Mutations in a minibinder against a Bacillota thioredoxin

The target was a thioredoxin from Bacillota, and the starting design was a 94-residue helical minibinder for which modelling found no dependable position on the target. All structures and effects on binding here are computed estimates, and none has been tested by experiment.

Target sequence: MTLKKNILNVFLVIMIEEININQLEKLIENKEDFILQISLEQCPYCLELRSIEEDLVTENSITIYEYTVKTKNDNDIDYITSILPSLQYYPSIYKFTDGKFTNELDLSEWNDLEERLINWLDKNKIN

Starting binder: NLTEALGLDNLSLAELMILHVVLFVILERLGYNEELSKMYPAVFEVAEKKFVEEKMKEDPSLTEKEARKEFRKVSREQRKILMKEFERERAENQ

Predicted complex (target, then binder):
Amino acid sequence: MTLKKNILNVFLVIMIEEININQLEKLIENKEDFILQISLEQCPYCLELRSIEEDLVTENSITIYEYTVKTKNDNDIDYITSILPSLQYYPSIYKFTDGKFTNELDLSEWNDLEERLINWLDKNKIN
Amino acid sequence: NLTEALGLDNLSLAELMILHVVLFVILERLGYNEELSKMYPAVFEVAEKKFVEEKMKEDPSLTEKEARKEFRKVSREQRKILMKEFERERAENQ
Repeated sequence: MTLKKNILNVFLVIMIEEININQLEKLIENKEDFILQISLEQCPYCLELRSIEEDLVTENSITIYEYTVKTKNDNDIDYITSILPSLQYYPSIYKFTDGKFTNELDLSEWNDLEERLINWLDKNKIN
Repeated sequence: NLTEALGLDNLSLAELMILHVVLFVILERLGYNEELSKMYPAVFEVAEKKFVEEKMKEDPSLTEKEARKEFRKVSREQRKILMKEFERERAENQ
């Protein structure tokens, strides 16, 4: 029983789904539970995070919705700061519950990030 | 593609590691540059690929994911060291 359960849970990969502002608004309006990642176009730390995420396996199916801010588009920045006024750095990862921000992974520290990301995703998983 | 245009396939792993670390520091501390911003993803990708290939040759029991994890650790450590050196030199010149 326990051995079969552990084997089945080890092989799930993280799905990253790029979304636009209209899709984000719908997730919020529908009061969905979701994980939101904010990235900046061509940022070096965003590339490292994506490399980590592509190698992760988790016990549960996890989708991360990603919104990518473009450096040339002030409208993108306005939209994101109205929803997440505490946003200070890229990349950043947030948990939404019932369409509302509830939790953030601390990405100001990158030590053991792969382990910390798995643990955070497991604690904040969506069913 | 940008890898061929820059001749990145001709660089050694040591050269690729140095190059991607220097580009990181430039982009993070000296400001946005459109051409360098496009170069960094290409250099990072080629450095990672070459690191993984050479690591797996040295240790055939190593999986590709394990080799990429090692690349990320080495890359982050080298970027951190160079960033600290840059910050120290800037503070000394004030």

Each mutant was compared with the parent sequence, meaning the best design up to that point.

1. Binder Arg68 was changed to Ser and Lys69 to Trp, both in helix 4, where neither had assignable contacts. Predicted binding after the two mutations was reduced. The mutant also lacked a reliable pose, so contacts could not explain the drop.

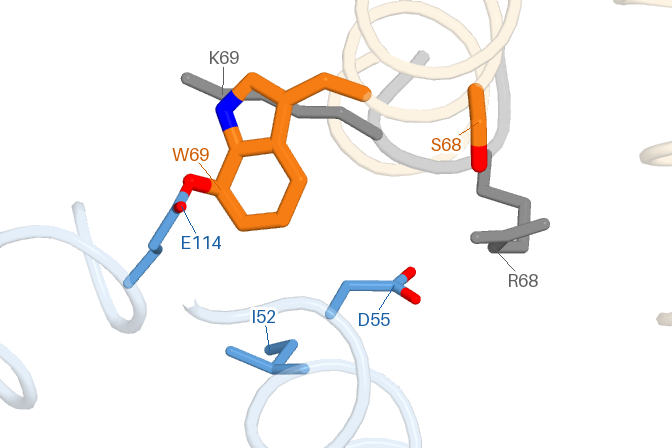
Arg68 to Ser and Lys69 to Trp near target Ile52, Asp55 and Glu114, with old side chains gray, new ones orange and target residues blue. Each close-up shows one of several predicted models, with close polar atoms joined by dashes; the discussion ignores those that don't recur across predictions.

2. Binder Lys65, also in helix 4 and without defined partners, was changed to Asp. The variant showed reduced binding in the prediction, and its placement stayed uncertain. Added negative charge may be unwelcome against this acidic target, but no contact confirmed that.

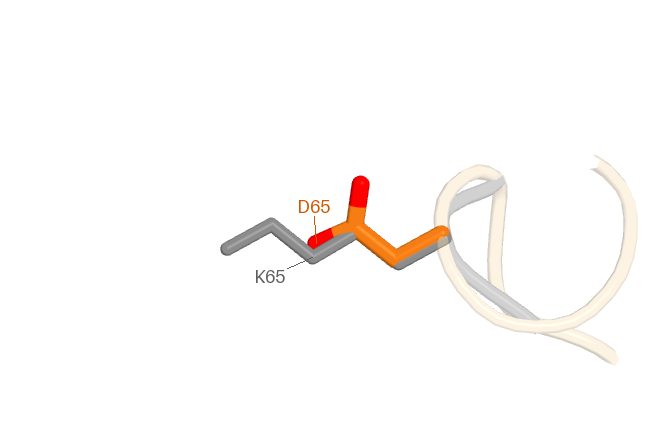
Lys65 to Asp, with the old binder laid onto the new pose and no target residue close enough to draw.

3. Binder Pro41 in helix 3, likewise without known contacts, was changed to Ala. Carrying this mutation, the modelled complex appeared far more stable than the parent's. A well-defined pose emerged, with Ala41 resting against target Gln42 and Leu47. Proline lacks the backbone NH that helices use for hydrogen bonding, so Ala probably let helix 3 form properly and sit close. This mutant became the parent sequence.

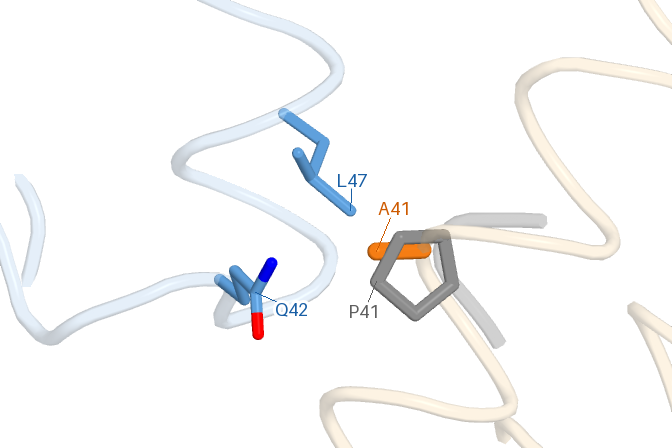
Pro41 to Ala beside target Gln42 and Leu47.

4. Binder Tyr40 in helix 3, which lay against target Pro44 and Leu47, was changed to His. The mutation pushed predicted binding sharply downward, and the pose became unreliable. In this parent, the smaller, more polar ring may have covered too little of that nonpolar patch.

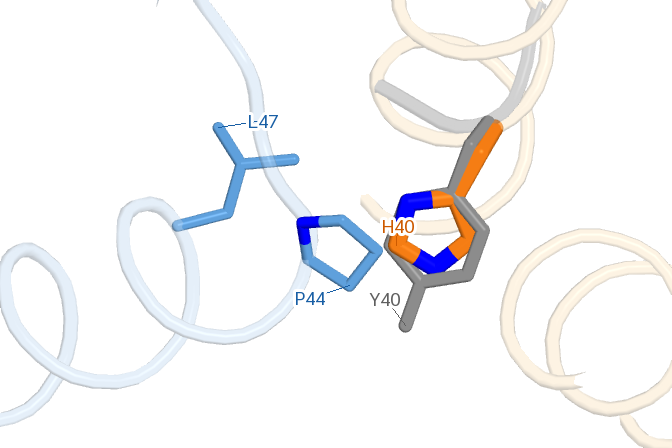
Tyr40 to His near target Pro44 and Leu47, with the mutant laid onto the earlier pose.

5. Binder Arg72 in helix 4 was changed to Glu. The Arg had hydrogen-bonded to the side chain and backbone of target Ser51, packed against Ser51 and Ile52, and formed salt bridges with Asp55 and Glu114. The variant's predicted engagement with the target faded greatly, leaving no trustworthy pose. A carboxylate facing two acidic residues would be expected to turn attraction into repulsion.

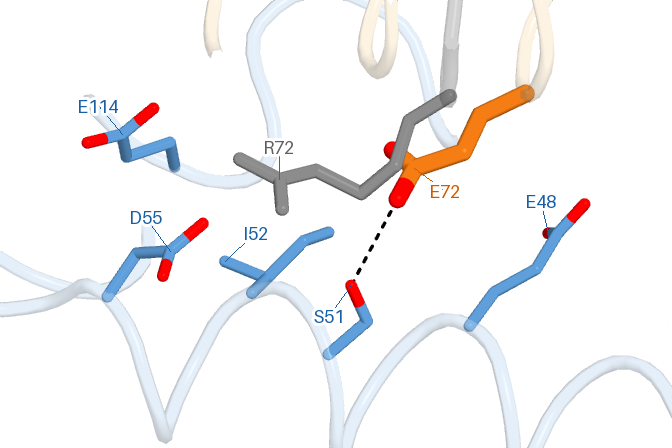
Arg72 to Glu among target Glu48, Ser51, Ile52, Asp55 and Glu114.

6. Binder Leu27 in helix 2, which touched target Pro44, was changed to Ile. The variant was predicted to bind more avidly than the parent sequence. Ile27 met the same proline, so the contacts did not explain the gain, though its different branching may have fitted the ring better. The mutation was carried forward.

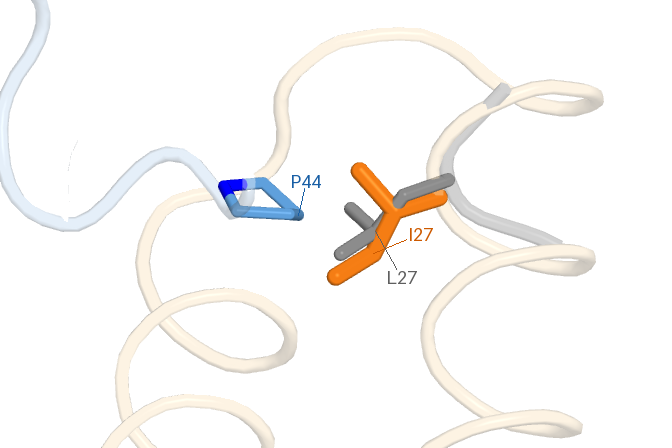
Leu27 to Ile beside target Pro44.

7. Binder Tyr40 was changed to His and Phe44 to Trp, both in helix 3. Tyr40 had covered target Pro44 and Leu47, while Phe44 only grazed Leu47 and Glu48. Predicted binding after the pair of mutations was improved. His40 kept only Pro44, but Trp44 packed fully against Leu47 and Glu48. Binder Glu28 gained a hydrogen bond to target Tyr45, and binder Tyr32 reached target Cys43. Binder Ala41 lost target Leu47, and the binder's own Glu48 lost a hydrogen bond to target Ser51. The larger indole plausibly took over coverage of Leu47, which would explain why His40 was now tolerated. However, Trp44 was never tried alone, and the parent had acquired Ile27 since mutant 4. Both mutations entered the parent sequence.

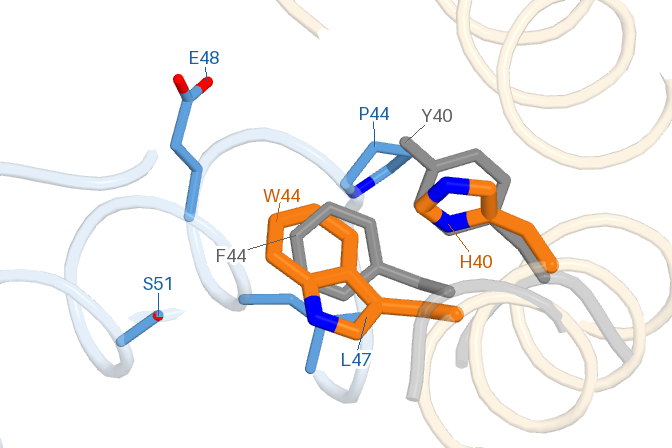
Tyr40 to His and Phe44 to Trp near target Pro44, Leu47, Glu48 and Ser51.

8. Binder Lys65, now lying against target Asp55, was changed to Ala. The variant showed essentially unchanged binding in the model and was not adopted. Ala still touched Asp55, suggesting that this position did not need a positive charge, even though a negative one had fared worse in the starting design.

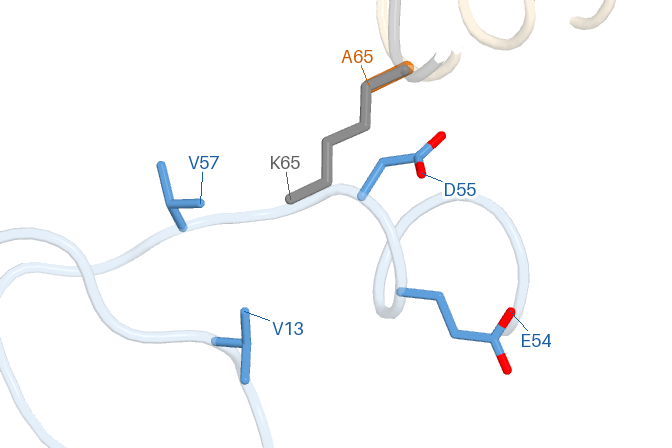
Lys65 to Ala near target Val13, Glu54, Asp55 and Val57.

9. Binder Glu28 in helix 2, which both hydrogen-bonded to and leaned on target Tyr45, was changed to Phe. With this mutation, the computed complex appeared much less stable than the parent's and had no settled pose. Phe could not supply the hydrogen bond, and its ring may have crowded the tyrosine.

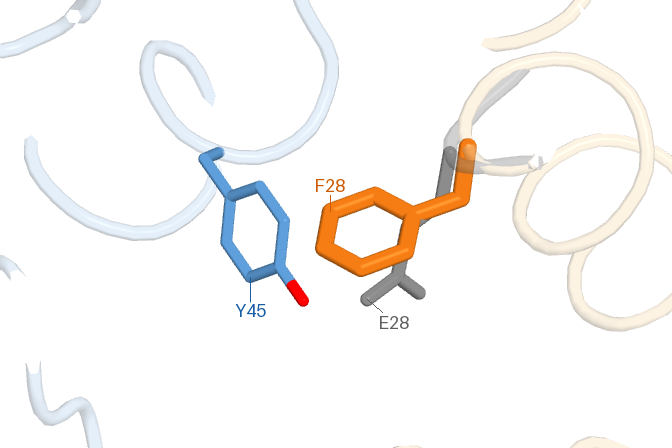
Glu28 to Phe beside target Tyr45, with the mutant laid onto the earlier pose.

10. The same binder Glu28, partner of target Tyr45, was changed to Asp. The mutation moved predicted binding neither up nor down to any real degree. Asp kept both the hydrogen bond and the packing, so a shorter carboxylate apparently served as well. The parent retained Glu.

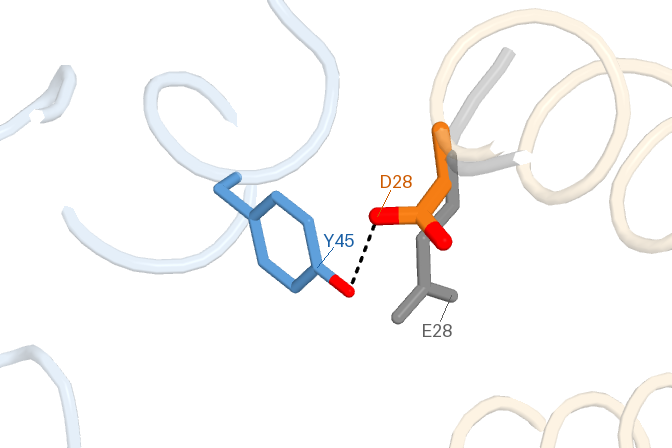
Glu28 to Asp beside target Tyr45.

11. Binder Tyr32, in the loop after helix 2, was changed to Val. The Tyr had nestled against target Leu40, Cys43 and Thr71 and hydrogen-bonded to the backbone of Glu41. The variant's modelled engagement with the target weakened. Val touched Leu40, Gln42 and Cys43 but missed Thr71 and the hydrogen bond. Binder Ser37 gained a hydrogen bond to the target Gln42 backbone, and binder Lys69 a salt bridge to target Glu115. Meanwhile binder Ala41 lost Gln42, and binder Arg72 lost its bond to the Ser51 backbone. The gains seemingly could not replace tyrosine's reach and hydroxyl.

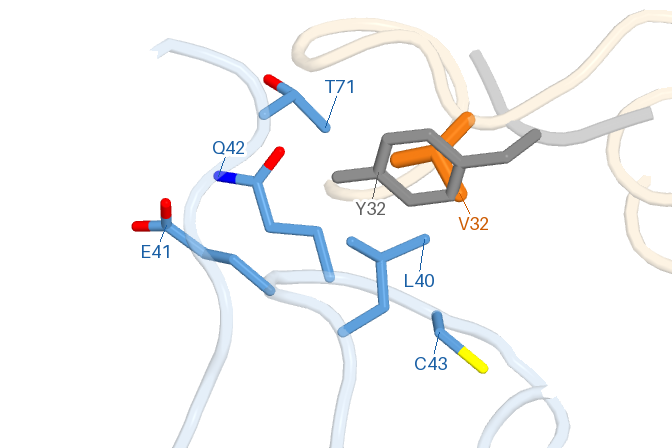
Tyr32 to Val among target Leu40, Glu41, Gln42, Cys43 and Thr71.

12. Binder Glu64 in helix 4, which had no lasting contact with the target, was changed to Pro. The variant was predicted to bind about as well as the parent sequence and was not kept. Pro64 also stayed clear of the target, and was probably tolerated because proline fits well at the start of a helix.

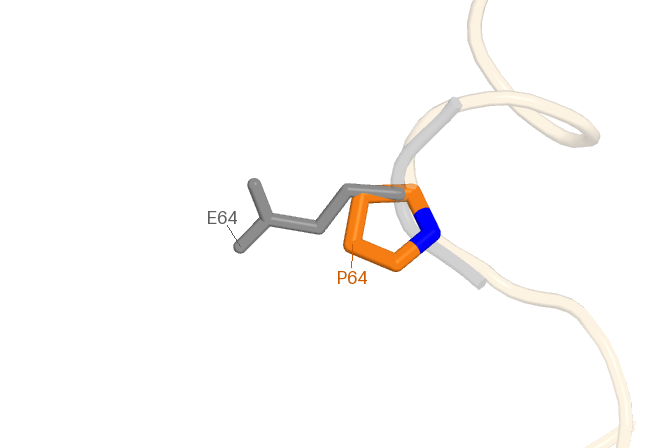
Glu64 to Pro, with no target residue close enough to draw.

13. Binder Glu28, hydrogen-bonded to target Tyr45, was changed to Gln. Predicted binding after this mutation was greatly reduced, and the binder could no longer be placed with confidence. Gln is nearly the size of Glu but uncharged. Alongside the Phe and Asp mutants, this suggested that the carboxylate, a stronger acceptor for a tyrosine hydroxyl, mattered more than length.

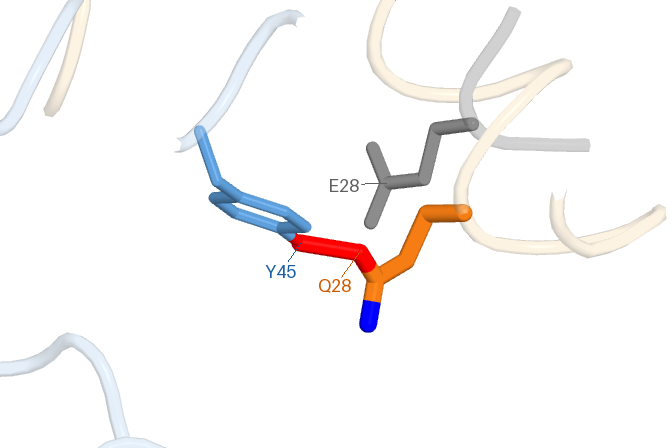
Glu28 to Gln beside target Tyr45.

14. Binder Ala41, which sat against target Gln42, was changed to Leu. The variant showed much weaker binding in the prediction. Leu41 only brushed target Leu47, and binder Tyr32 lost target Leu40, Cys43 and its hydrogen bond to the Glu41 backbone. The extra bulk likely wedged the surfaces apart and displaced the neighbouring loop.

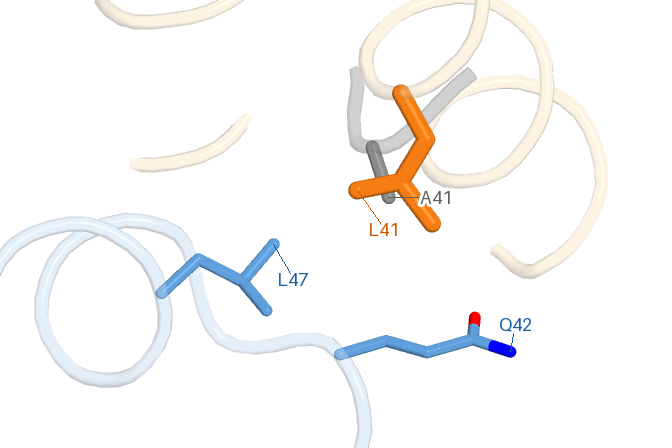
Ala41 to Leu near target Gln42 and Leu47.

15. Binder Thr3 in helix 1, which made no consistent target contact, was changed to Ile. The modelled complex appeared about as stable as the parent's. Ile3 was also away from the interface, which probably explains the indifference, and Thr was retained.

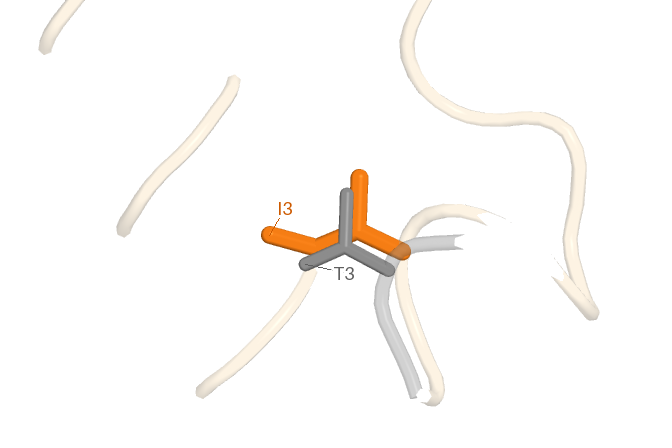
Thr3 to Ile, with no target residue close enough to draw.

16. Binder Ala41 was changed to Gly and Arg72 to Trp. Ala41 had touched target Gln42, and Arg72 had engaged target Ser51, Ile52, Asp55 and Glu114. Together the mutations drove predicted binding steeply downward, and no dependable pose remained. Trp cannot form salt bridges, and Gly tends to loosen helices, so either or both could have been responsible.

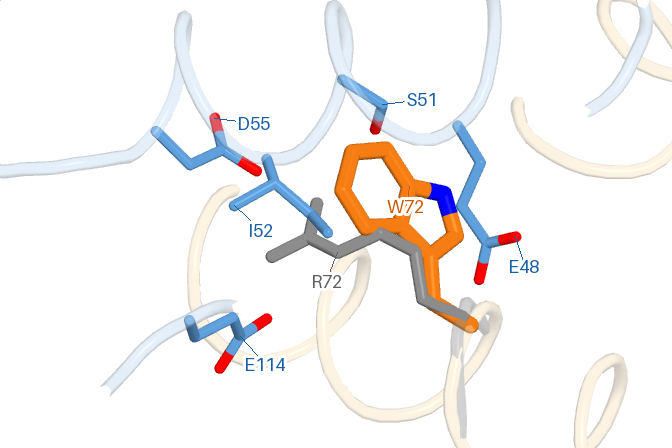
Arg72 to Trp among target Glu48, Ser51, Ile52, Asp55 and Glu114, with the mutant laid onto the earlier pose.

17. Binder Phe24 in helix 2 was changed to Leu, and Arg79 in helix 4 to Gln. Phe24 had covered target Pro44 and Tyr45, and Arg79 had formed a salt bridge with target Glu48. The variant's predicted engagement with the target faded markedly. Leu24 kept only Pro44, Gln79 had no persistent partner, and binder Arg72 lost its bond to the target Ser51 backbone. The missing aromatic contact and the missing charge pair were both plausible causes, and could not be separated.

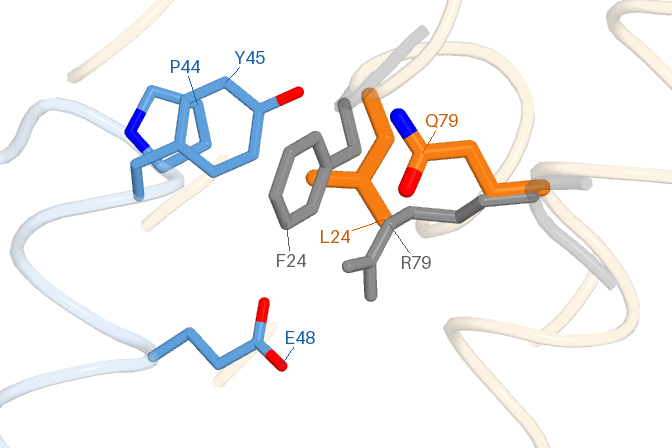
Phe24 to Leu and Arg79 to Gln near target Pro44, Tyr45 and Glu48.

The best design was mutant 7, carrying Leu27 to Ile, Tyr40 to His, Pro41 to Ala and Phe44 to Trp. It had a well-defined modelled interface and was predicted to bind far better than the start.

Final binder: NLTEALGLDNLSLAELMILHVVLFVIIERLGYNEELSKMHAAVWEVAEKKFVEEKMKEDPSLTEKEARKEFRKVSREQRKILMKEFERERAENQ

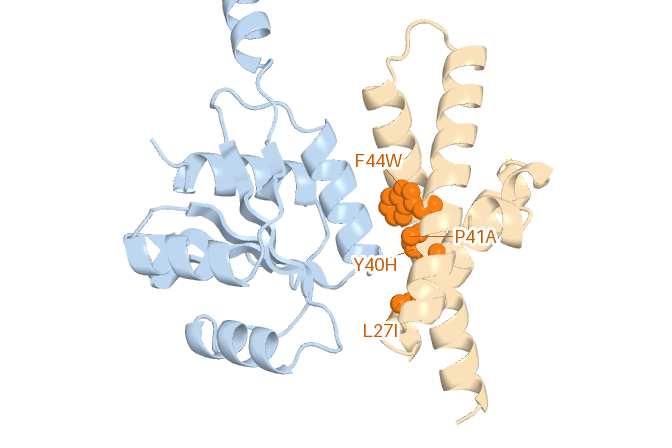
The final complex, with the target pale blue, the binder pale orange and side chains that differ from the start as orange spheres.

On this target, the predictions favored nonpolar and aromatic cover around target Pro44, Tyr45 and Leu47, supplied by binder Phe24, Ile27, His40 and Trp44. His40 did well only in the design that also had Trp44 and Ile27. They favored a carboxylate, Glu or Asp, at binder position 28 for target Tyr45, and Tyr at 32 to span target Leu40, Cys43 and Thr71 while bonding to the Glu41 backbone. Binder position 41, beside target Gln42, did best with small, helix-friendly Ala.

The predictions also favored a positively charged helix 4 facing the target's acidic residues. Binder Arg72 bridged target Asp55 and Glu114, supported by Arg68 at Asp55, Lys69 at Glu114, and Arg76 and Arg79 at Glu48, though these supporting residues were not tested singly. Binder positions 3 and 64 tolerated the changes tried, and 65 accepted Ala. The models argued against Pro or bulk at binder position 41, a neutral side chain at 28, a short one at 32, and negative charge at 72 or, less certainly, 65.